Nanobody design against a Burkholderiales VOC family protein

The target was a VOC family protein from Burkholderiales, possibly a single domain of it. Its site consisted mostly of loops, with a short helical stretch and part of a strand.

Target sequence: MDEPQLSQQVLKLGAARVFVYDLAAAHAFYSGKLGLRLKTSNARFGYLVYDAGRTELVVGAVAPDAKEDDHAMVGRVTGLSFYVDNIAAMHRALLAREVFFSAPPKRQPWGGIMATFADPAGNQLNLLQLRG

Starting nanobody sequence: QVKLQESGGGLVQPGGSLRLSCASSVPLSSLNKMGWYRQAPGKQRELVAGIIRSGNTYYADSVKGRFTISRDDAKNTVFLQMNSLTTEDTAVYYCNAVRWVGYDRSSYWGQGTQVTVSS

Predicted starting complex, target first:
């Protein structure tokens, strides 16, 4: 007789962060161009929170007089990917909205299709289609 | 290595203008972003303005509307046009460039150019 095993609490990735200097420009990009829904506006405390599906995307402001390590966080290769069902269509839509892509979608050695784009602060992010 | 050389600093009266230049030893297209920082005596270095490969620009609030960053890819040069200068703009201005290769970040700095705003 198999009793249900109590589920073990596991870690869930709740948020990912990118850093900018100009929150208003970032909002125009993440909401206006990418279509992410703003969940929380904490601009007074220097951040905005977006619904990114199974996780949140937090966009944080770095002060102009911050330390060098904080400046290094702005405009970085983030490693973050947004899954898409049809990367060709999404790439075309984002190009029409003047989103900068460093290259068109390209199949990766591991089988996925990826395209890299940048936000207004230079943070690099990806579109990712897992299956063609 | 990326070498950066600033020019255009000097002495100017309040309300005046200066144009800073930063020449890069490599094509600007090979750099992820370039920008200007400044450091006044006794203060921490602070961002002034930046420009990324896409052409997007960003500014510190204290200079927005008065300063304009731009680039000339043919000359491998980034400019900072500074208008309506005040004594609070007095500082050493540094050019900065950032390059990413994969996840490896390199940051390069010029030697700095002095801007002095005084009556």
């Amino acid at each position: 007789m198999d009793e249900p095993q109590l589920s073990q609490q596991v870690l869930k990735l709740g948020a990912a962060r990118v850093f900018v200097y100009d929150l208003a420009a970032a909002h125009a990009f993440y909401s206006g161009k990418l279509g992410l829904r703003l969940k929380t506006s904490n601009a007074r405390f220097g951040y905005l929170v977006y619904d990114a599906g199974r996780t949140e995307l937090v966009v944080g402001a770095v002060a102009p007089d911050a330390k060098e390590d904080d400046h290094a966080m702005v405009g970085r290769v983030t490693g973050l990917s947004f899954y898409v069902d049809n990367i060709a269509a999404m790439h075309r839509a984002l190009l029409a909205r003047e989103v900068f892509f460093s290259a068109p979608p390209k199949r990766q050695p591991w089988g996925g299709i990826m395209a890299t784009f940048a936000d207004p602060a230079g943070n690099q992010l990806n579109l990712l289609q897992l299956r063609g | 290595q990326v070498k950066l050389q600033e020019s255009g600093g000097g002495l100017v009266q309040p309300g005046g203008s200066l144009r800073l230049s930063c020449a890069s030893s490599v094509p600007l297209s090979s750099l992820n972003k370039m920008g200007w920082y400044r450091q006044a005596p006794g203060k921490q270095r602070e961002l002034v303005a930046g420009i990324i490969r896409s052409g997007n620009t960003y500014y510190a609030d204290s200079v927005k509307g008065r300063f304009t960053i731009s680039r000339d890819d043919a000359k491998n040069t980034v400019f900072l046009q500074m208008n309506s200068l005040t004594t609070e703009d007095t500082a050493v201005y540094y050019c900065n460039a950032v390059r990413w290769v994969g996840y490896d970040r390199s940051s390069y700095w010029g030697q700095g150019t002095q801007v002095t705003v005084s009556s």

Numbering runs sequentially along each chain, without an antibody scheme. All structures and binding changes came from computational prediction rather than measurement. Each trial made substitutions in the incumbent, the best binder so far, and was compared with it.

Trial 1. In p.Tyr58Asp + p.Gly102Arg, the binder's CDR2 Tyr58 had rested against target Tyr21 and Ala121, while CDR3 Gly102 had grazed target Val77. The pair was predicted to diminish binding sharply. No reliable pose emerged. Replacing a ring with a short carboxylate may have cost nonpolar contact, or arginine may have crowded the loop.

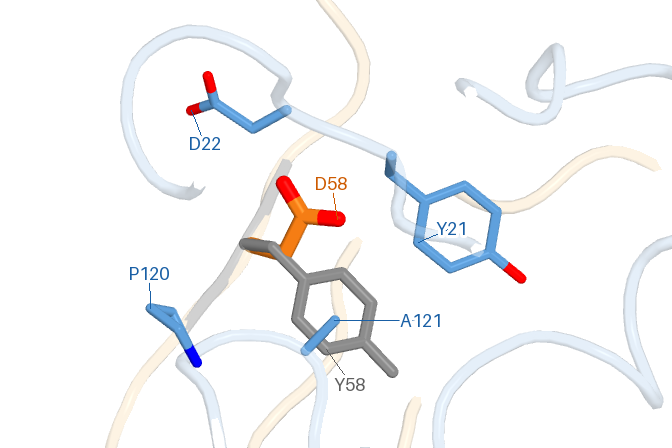
Substitution p.Tyr58Asp overlaid on the earlier pose near target Tyr21 and Ala121, with the old side chain gray, the new orange and target residues blue. In every panel, a dashed line is a polar contact in that particular model; the text goes by what most predictions agree on, which may be fewer bonds.

Trial 2. The substitution p.Ile52Val shortened a CDR2 side chain that lay against target Pro120, Ala121 and Gly122. It was expected to hurt greatly, and the binder could not be placed confidently. In this background, the extra carbon may have been needed to reach that turn.

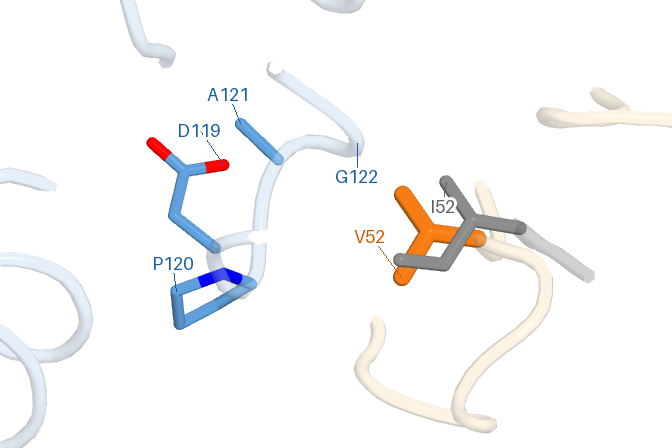
Substitution p.Ile52Val beside target Pro120, Ala121 and Gly122.

Trial 3. With p.Ile52Val + p.Ser107Asp, the same shortening was joined by a change to CDR3 Ser107, which had brushed target Glu68. The variant underperformed badly in silico and had no dependable pose. Aspartate might repel glutamate, but valine alone had already produced such a loss.

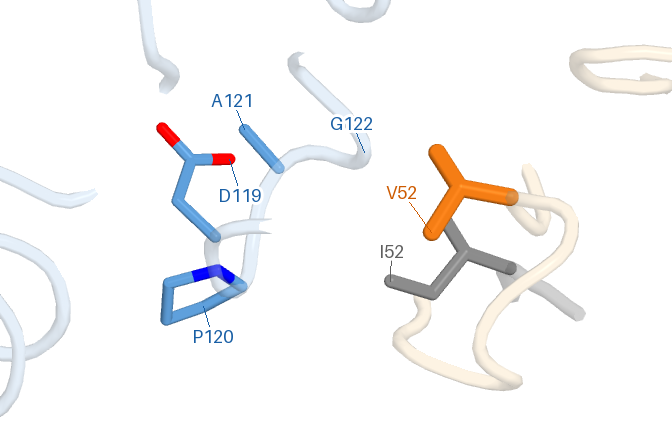
Substitution p.Ile52Val near target Asp119 through Gly122.

Trial 4. Both parts of p.Tyr103Phe + p.Arg105Gly fell in CDR3, where Tyr103 had packed against target Val77 and Gly79, and Arg105 against target Ala72. A steep drop in binding was predicted, with the docking uncertain. Either the missing hydroxyl or the loss of arginine's long side chain could have been responsible.

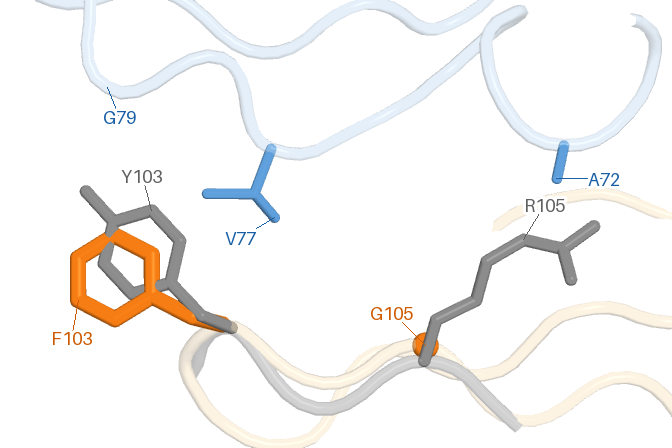
Substitutions p.Tyr103Phe + p.Arg105Gly overlaid on the earlier pose near target Ala72, Val77 and Gly79.

Trial 5. Before p.Lys33Gln + p.Tyr103Met, CDR1 Lys33 had hydrogen-bonded to the backbone of target Val74, and Tyr103 had covered target Val77 and Gly79. The combination was expected to hurt severely. No convincing complex formed, perhaps because glutamine is a shorter, neutral donor or because methionine lacks a flat ring.

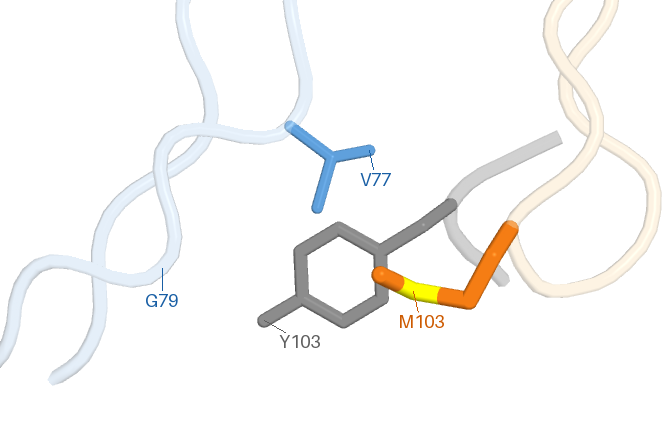
Substitution p.Tyr103Met overlaid on the earlier pose near target Val77 and Gly79.

Trial 6. The pair p.Tyr58Phe + p.Ser107Arg altered the ring against target Tyr21 and Ala121 and the serine at the edge of target Glu68. It underperformed heavily in silico, leaving the pose unresolved. A retained ring and a potential salt bridge were not enough; the hydroxyl may have mattered, or arginine may have been too bulky.

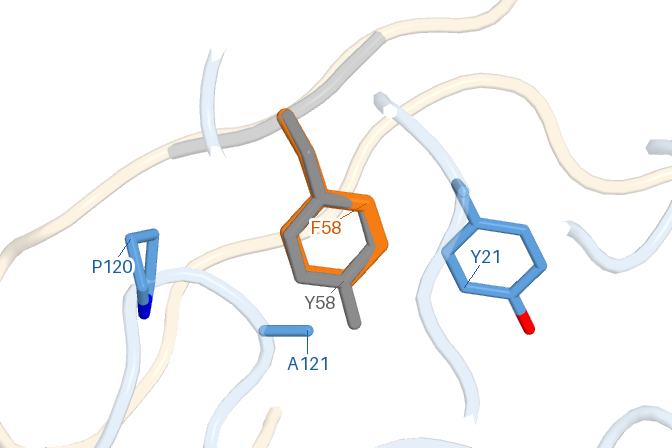
Substitution p.Tyr58Phe overlaid on the earlier pose near target Tyr21, Pro120 and Ala121.

Trial 7. In p.Asn32Ser + p.Arg105Gln, CDR1 Asn32 had only skimmed target Gln124, while Arg105 had leaned on target Ala72. Predicted binding diminished greatly, and no trustworthy pose remained. Arginine's reach or charge may have counted, although Asn32 could also have shaped its loop.

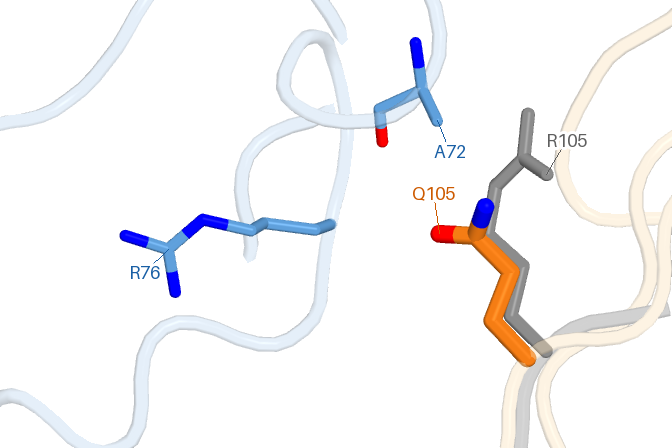
Substitution p.Arg105Gln beside target Ala72 and Arg76.

Trial 8. The substitutions p.Arg105Thr + p.Ser107Leu replaced the CDR3 residues facing the target helix at Ala72 and Glu68. They were expected to hurt considerably, and the binder's placement became doubtful. Threonine may have been too short, or leucine ill suited to an acidic neighbor.

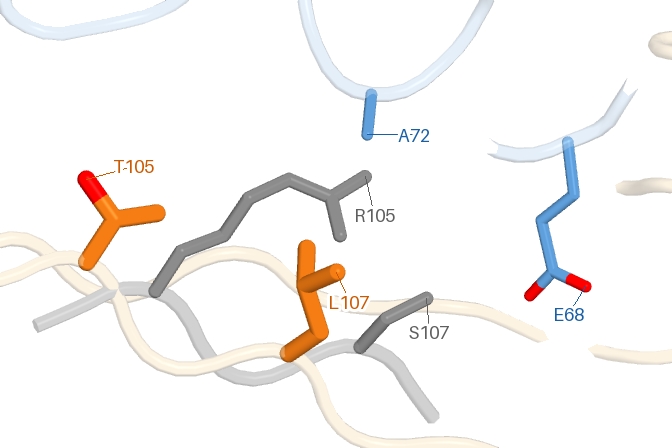
Substitutions p.Arg105Thr + p.Ser107Leu beside target Glu68 and Ala72.

Trial 9. The substitution p.Arg53Gln changed a CDR2 residue in marginal contact with target Phe100. It outperformed the incumbent in silico and took its place. Gln53 now packed against that ring, suggesting that a shorter, neutral side chain settled more easily on this nonpolar surface.

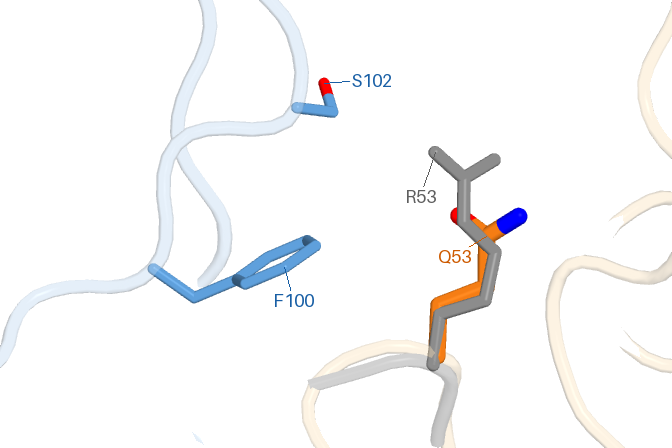
Substitution p.Arg53Gln beside target Phe100 and Ser102.

Trial 10. In p.Leu28Ile + p.Asn56Ser, CDR1 Leu28 had made no lasting target contact, and CDR2 Asn56 had rested on target Pro120. Predicted binding was essentially unchanged, so neither was kept. Ile28 stayed clear of the target and Ser56 still met the proline, a contact that apparently needed little bulk.

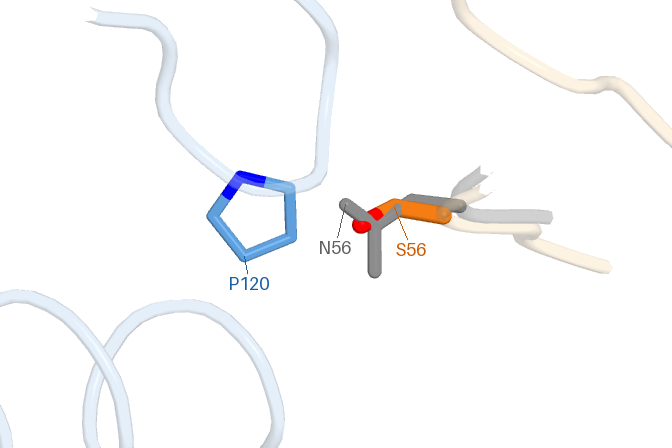
Substitution p.Asn56Ser beside target Pro120.

Trial 11. The pair p.Asn56Ser + p.Tyr103Phe changed the binder's contacts with target Pro120 and Val77, respectively. It was predicted to diminish binding drastically and gave no credible pose. Since serine had just been tolerated, suspicion fell on the lost Tyr103 hydroxyl, though no hydrogen bond explained its role.

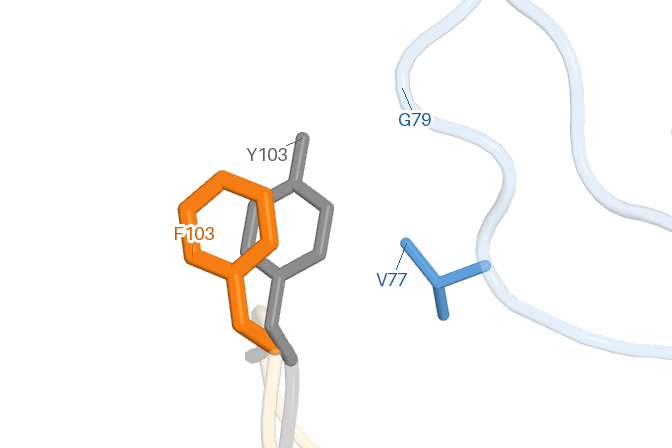
Substitution p.Tyr103Phe overlaid on the earlier pose near target Val77 and Gly79.

Trial 12. With p.Tyr58Glu + p.Tyr103Leu, the binder gave up the rings lying on target Tyr21 and Val77. The variant fell far short of the incumbent in silico, without a settled pose. Neither a carboxylate nor a branched aliphatic group offers tyrosine's flat face, but their effects could not be separated.

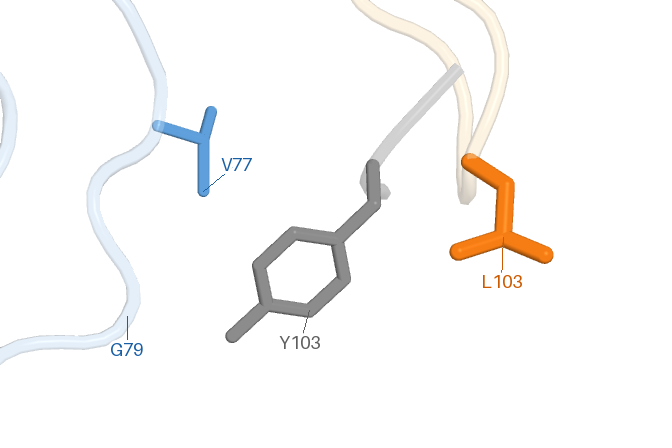
Substitution p.Tyr103Leu overlaid on the earlier pose near target Val77 and Gly79.

Trial 13. Before p.Trp100Met + p.Arg105Met, CDR3 Trp100 had hydrogen-bonded to the backbone of target Gly75 and packed against target Arg76 and Val77; Arg105 had touched target Ala72. The pair was expected to hurt greatly, and the docking was unreliable. Flexible methionines probably could not replace the ring, the charge, or both.

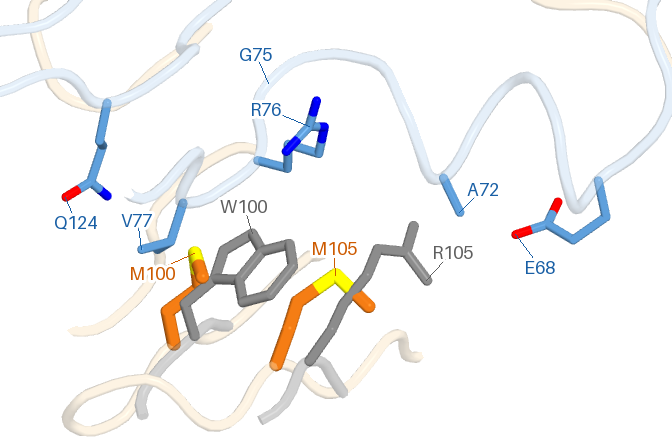
Substitutions p.Trp100Met + p.Arg105Met overlaid on the earlier pose near target Ala72, Gly75, Arg76 and Val77.

Trial 14. The pair p.Asn56Ser + p.Trp100Tyr changed the residue on target Pro120 and the indole against target Gly75, Arg76 and Val77. It was predicted to boost binding greatly and became the incumbent. Ser56 kept its proline contact, and binder Tyr100 packed on Arg76 and Val77 without the backbone hydrogen bond. Serine's earlier neutrality suggested that the smaller ring fitted better, although tyrosine was not tested alone.

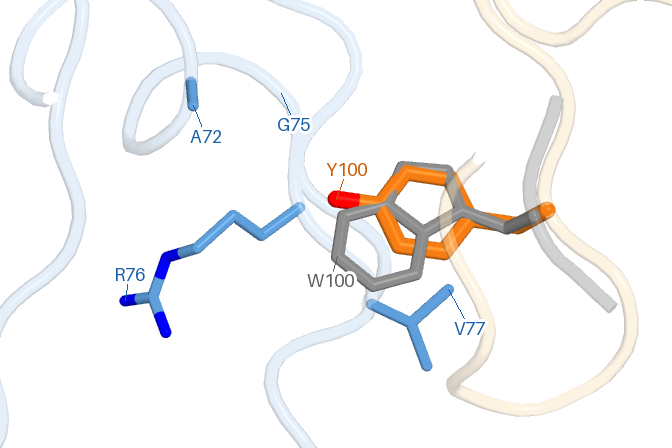
Substitution p.Trp100Tyr beside target Gly75, Arg76 and Val77.

Trial 15. In p.Tyr58Phe + p.Tyr100Ala, binder Tyr58 had contacted target Tyr21 and Ala121, and binder Tyr100 target Arg76 and Val77. The variant underperformed by a wide margin in silico, with no clear pose. Alanine probably left a gap, though phenylalanine had also featured in an earlier loss.

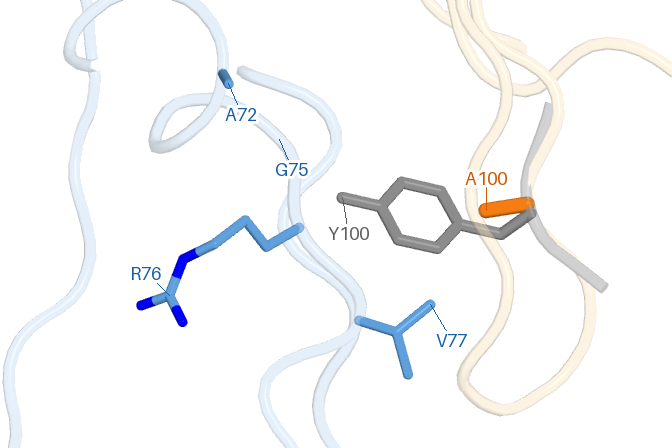
Substitution p.Tyr100Ala overlaid on the earlier pose near target Gly75, Arg76 and Val77.

Trial 16. The substitution p.Lys33Leu replaced the CDR1 hydrogen-bond donor to the backbone of target Val74. It was predicted to diminish binding severely, and no confident placement was found. Leucine's side chain cannot donate, so this isolated change suggested a need for lysine's long, charged arm.

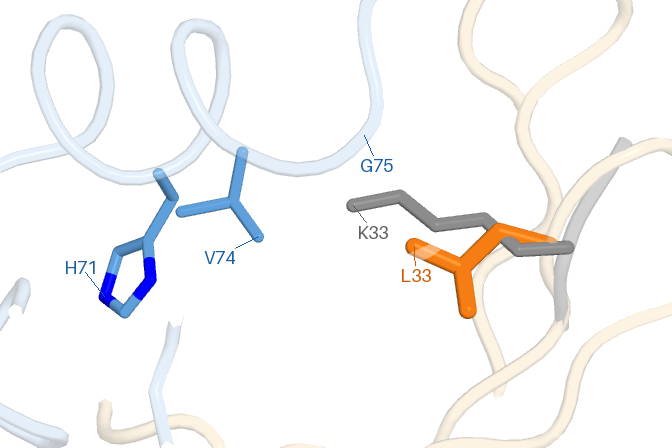
Substitution p.Lys33Leu overlaid on the earlier pose near target His71, Val74 and Gly75.

Trial 17. In p.Leu31Phe + p.Ile52Val, CDR1 Leu31 had lacked any persistent target contact, while Ile52 had lain against target Pro120, Ala121 and Gly122. The pair was expected to help and was carried forward. Phe31 remained off the target, and Val52 retained only the Gly122 contact. The contacts did not explain the gain; Phe31 or the substitutions accepted since trial 3 may have made valine acceptable.

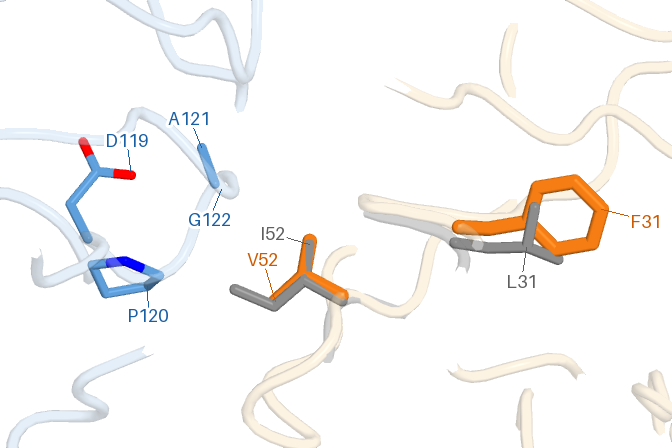
Substitutions p.Leu31Phe + p.Ile52Val, with target Asp119 through Gly122 drawn.

The best design overall came from trial 17 and carried p.Leu31Phe + p.Ile52Val + p.Arg53Gln + p.Asn56Ser + p.Trp100Tyr. It far outperformed the start in silico, with a confidently modelled interface.

Final nanobody sequence: QVKLQESGGGLVQPGGSLRLSCASSVPLSSFNKMGWYRQAPGKQRELVAGIVQSGSTYYADSVKGRFTISRDDAKNTVFLQMNSLTTEDTAVYYCNAVRYVGYDRSSYWGQGTQVTVSS

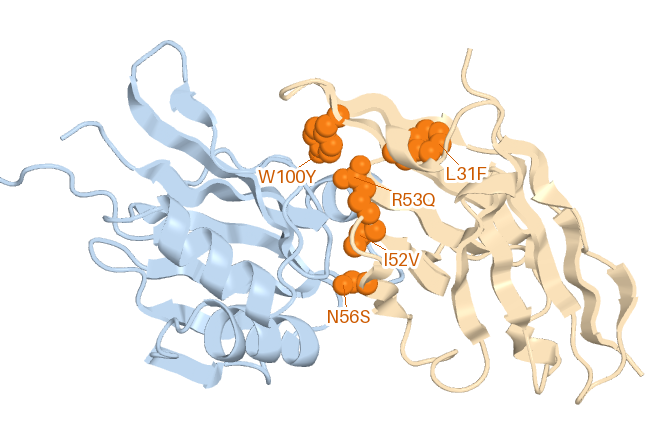
The final complex, with the target pale blue, the binder pale orange and side chains differing from the start as orange spheres.

The predictions favored a binder that met the target's Val74 to Gly79 loop with Lys33 as a backbone hydrogen-bond donor and tyrosines at binder positions 100 and 103. They also favored keeping Tyr58 against target Tyr21 and Ala121, and Arg105 against target Ala72, although these, like Tyr103, were only changed in pairs. In CDR2, neutral Gln53 suited target Phe100, small Ser56 sufficed at target Pro120, and the preferred aliphatic size at position 52 depended on the surrounding sequence.

The binder framework supplied contacts that no trial probed: Tyr37 on target His71, Glu46 on target Asp65, Leu47 on target Tyr21 and Pro64, and a salt bridge from Lys64 to target Asp22. On these predictions, the changes to avoid were replacing Lys33, putting nonaromatic residues at binder position 100, and exchanging Tyr58, Tyr103 or Arg105, even for close relatives.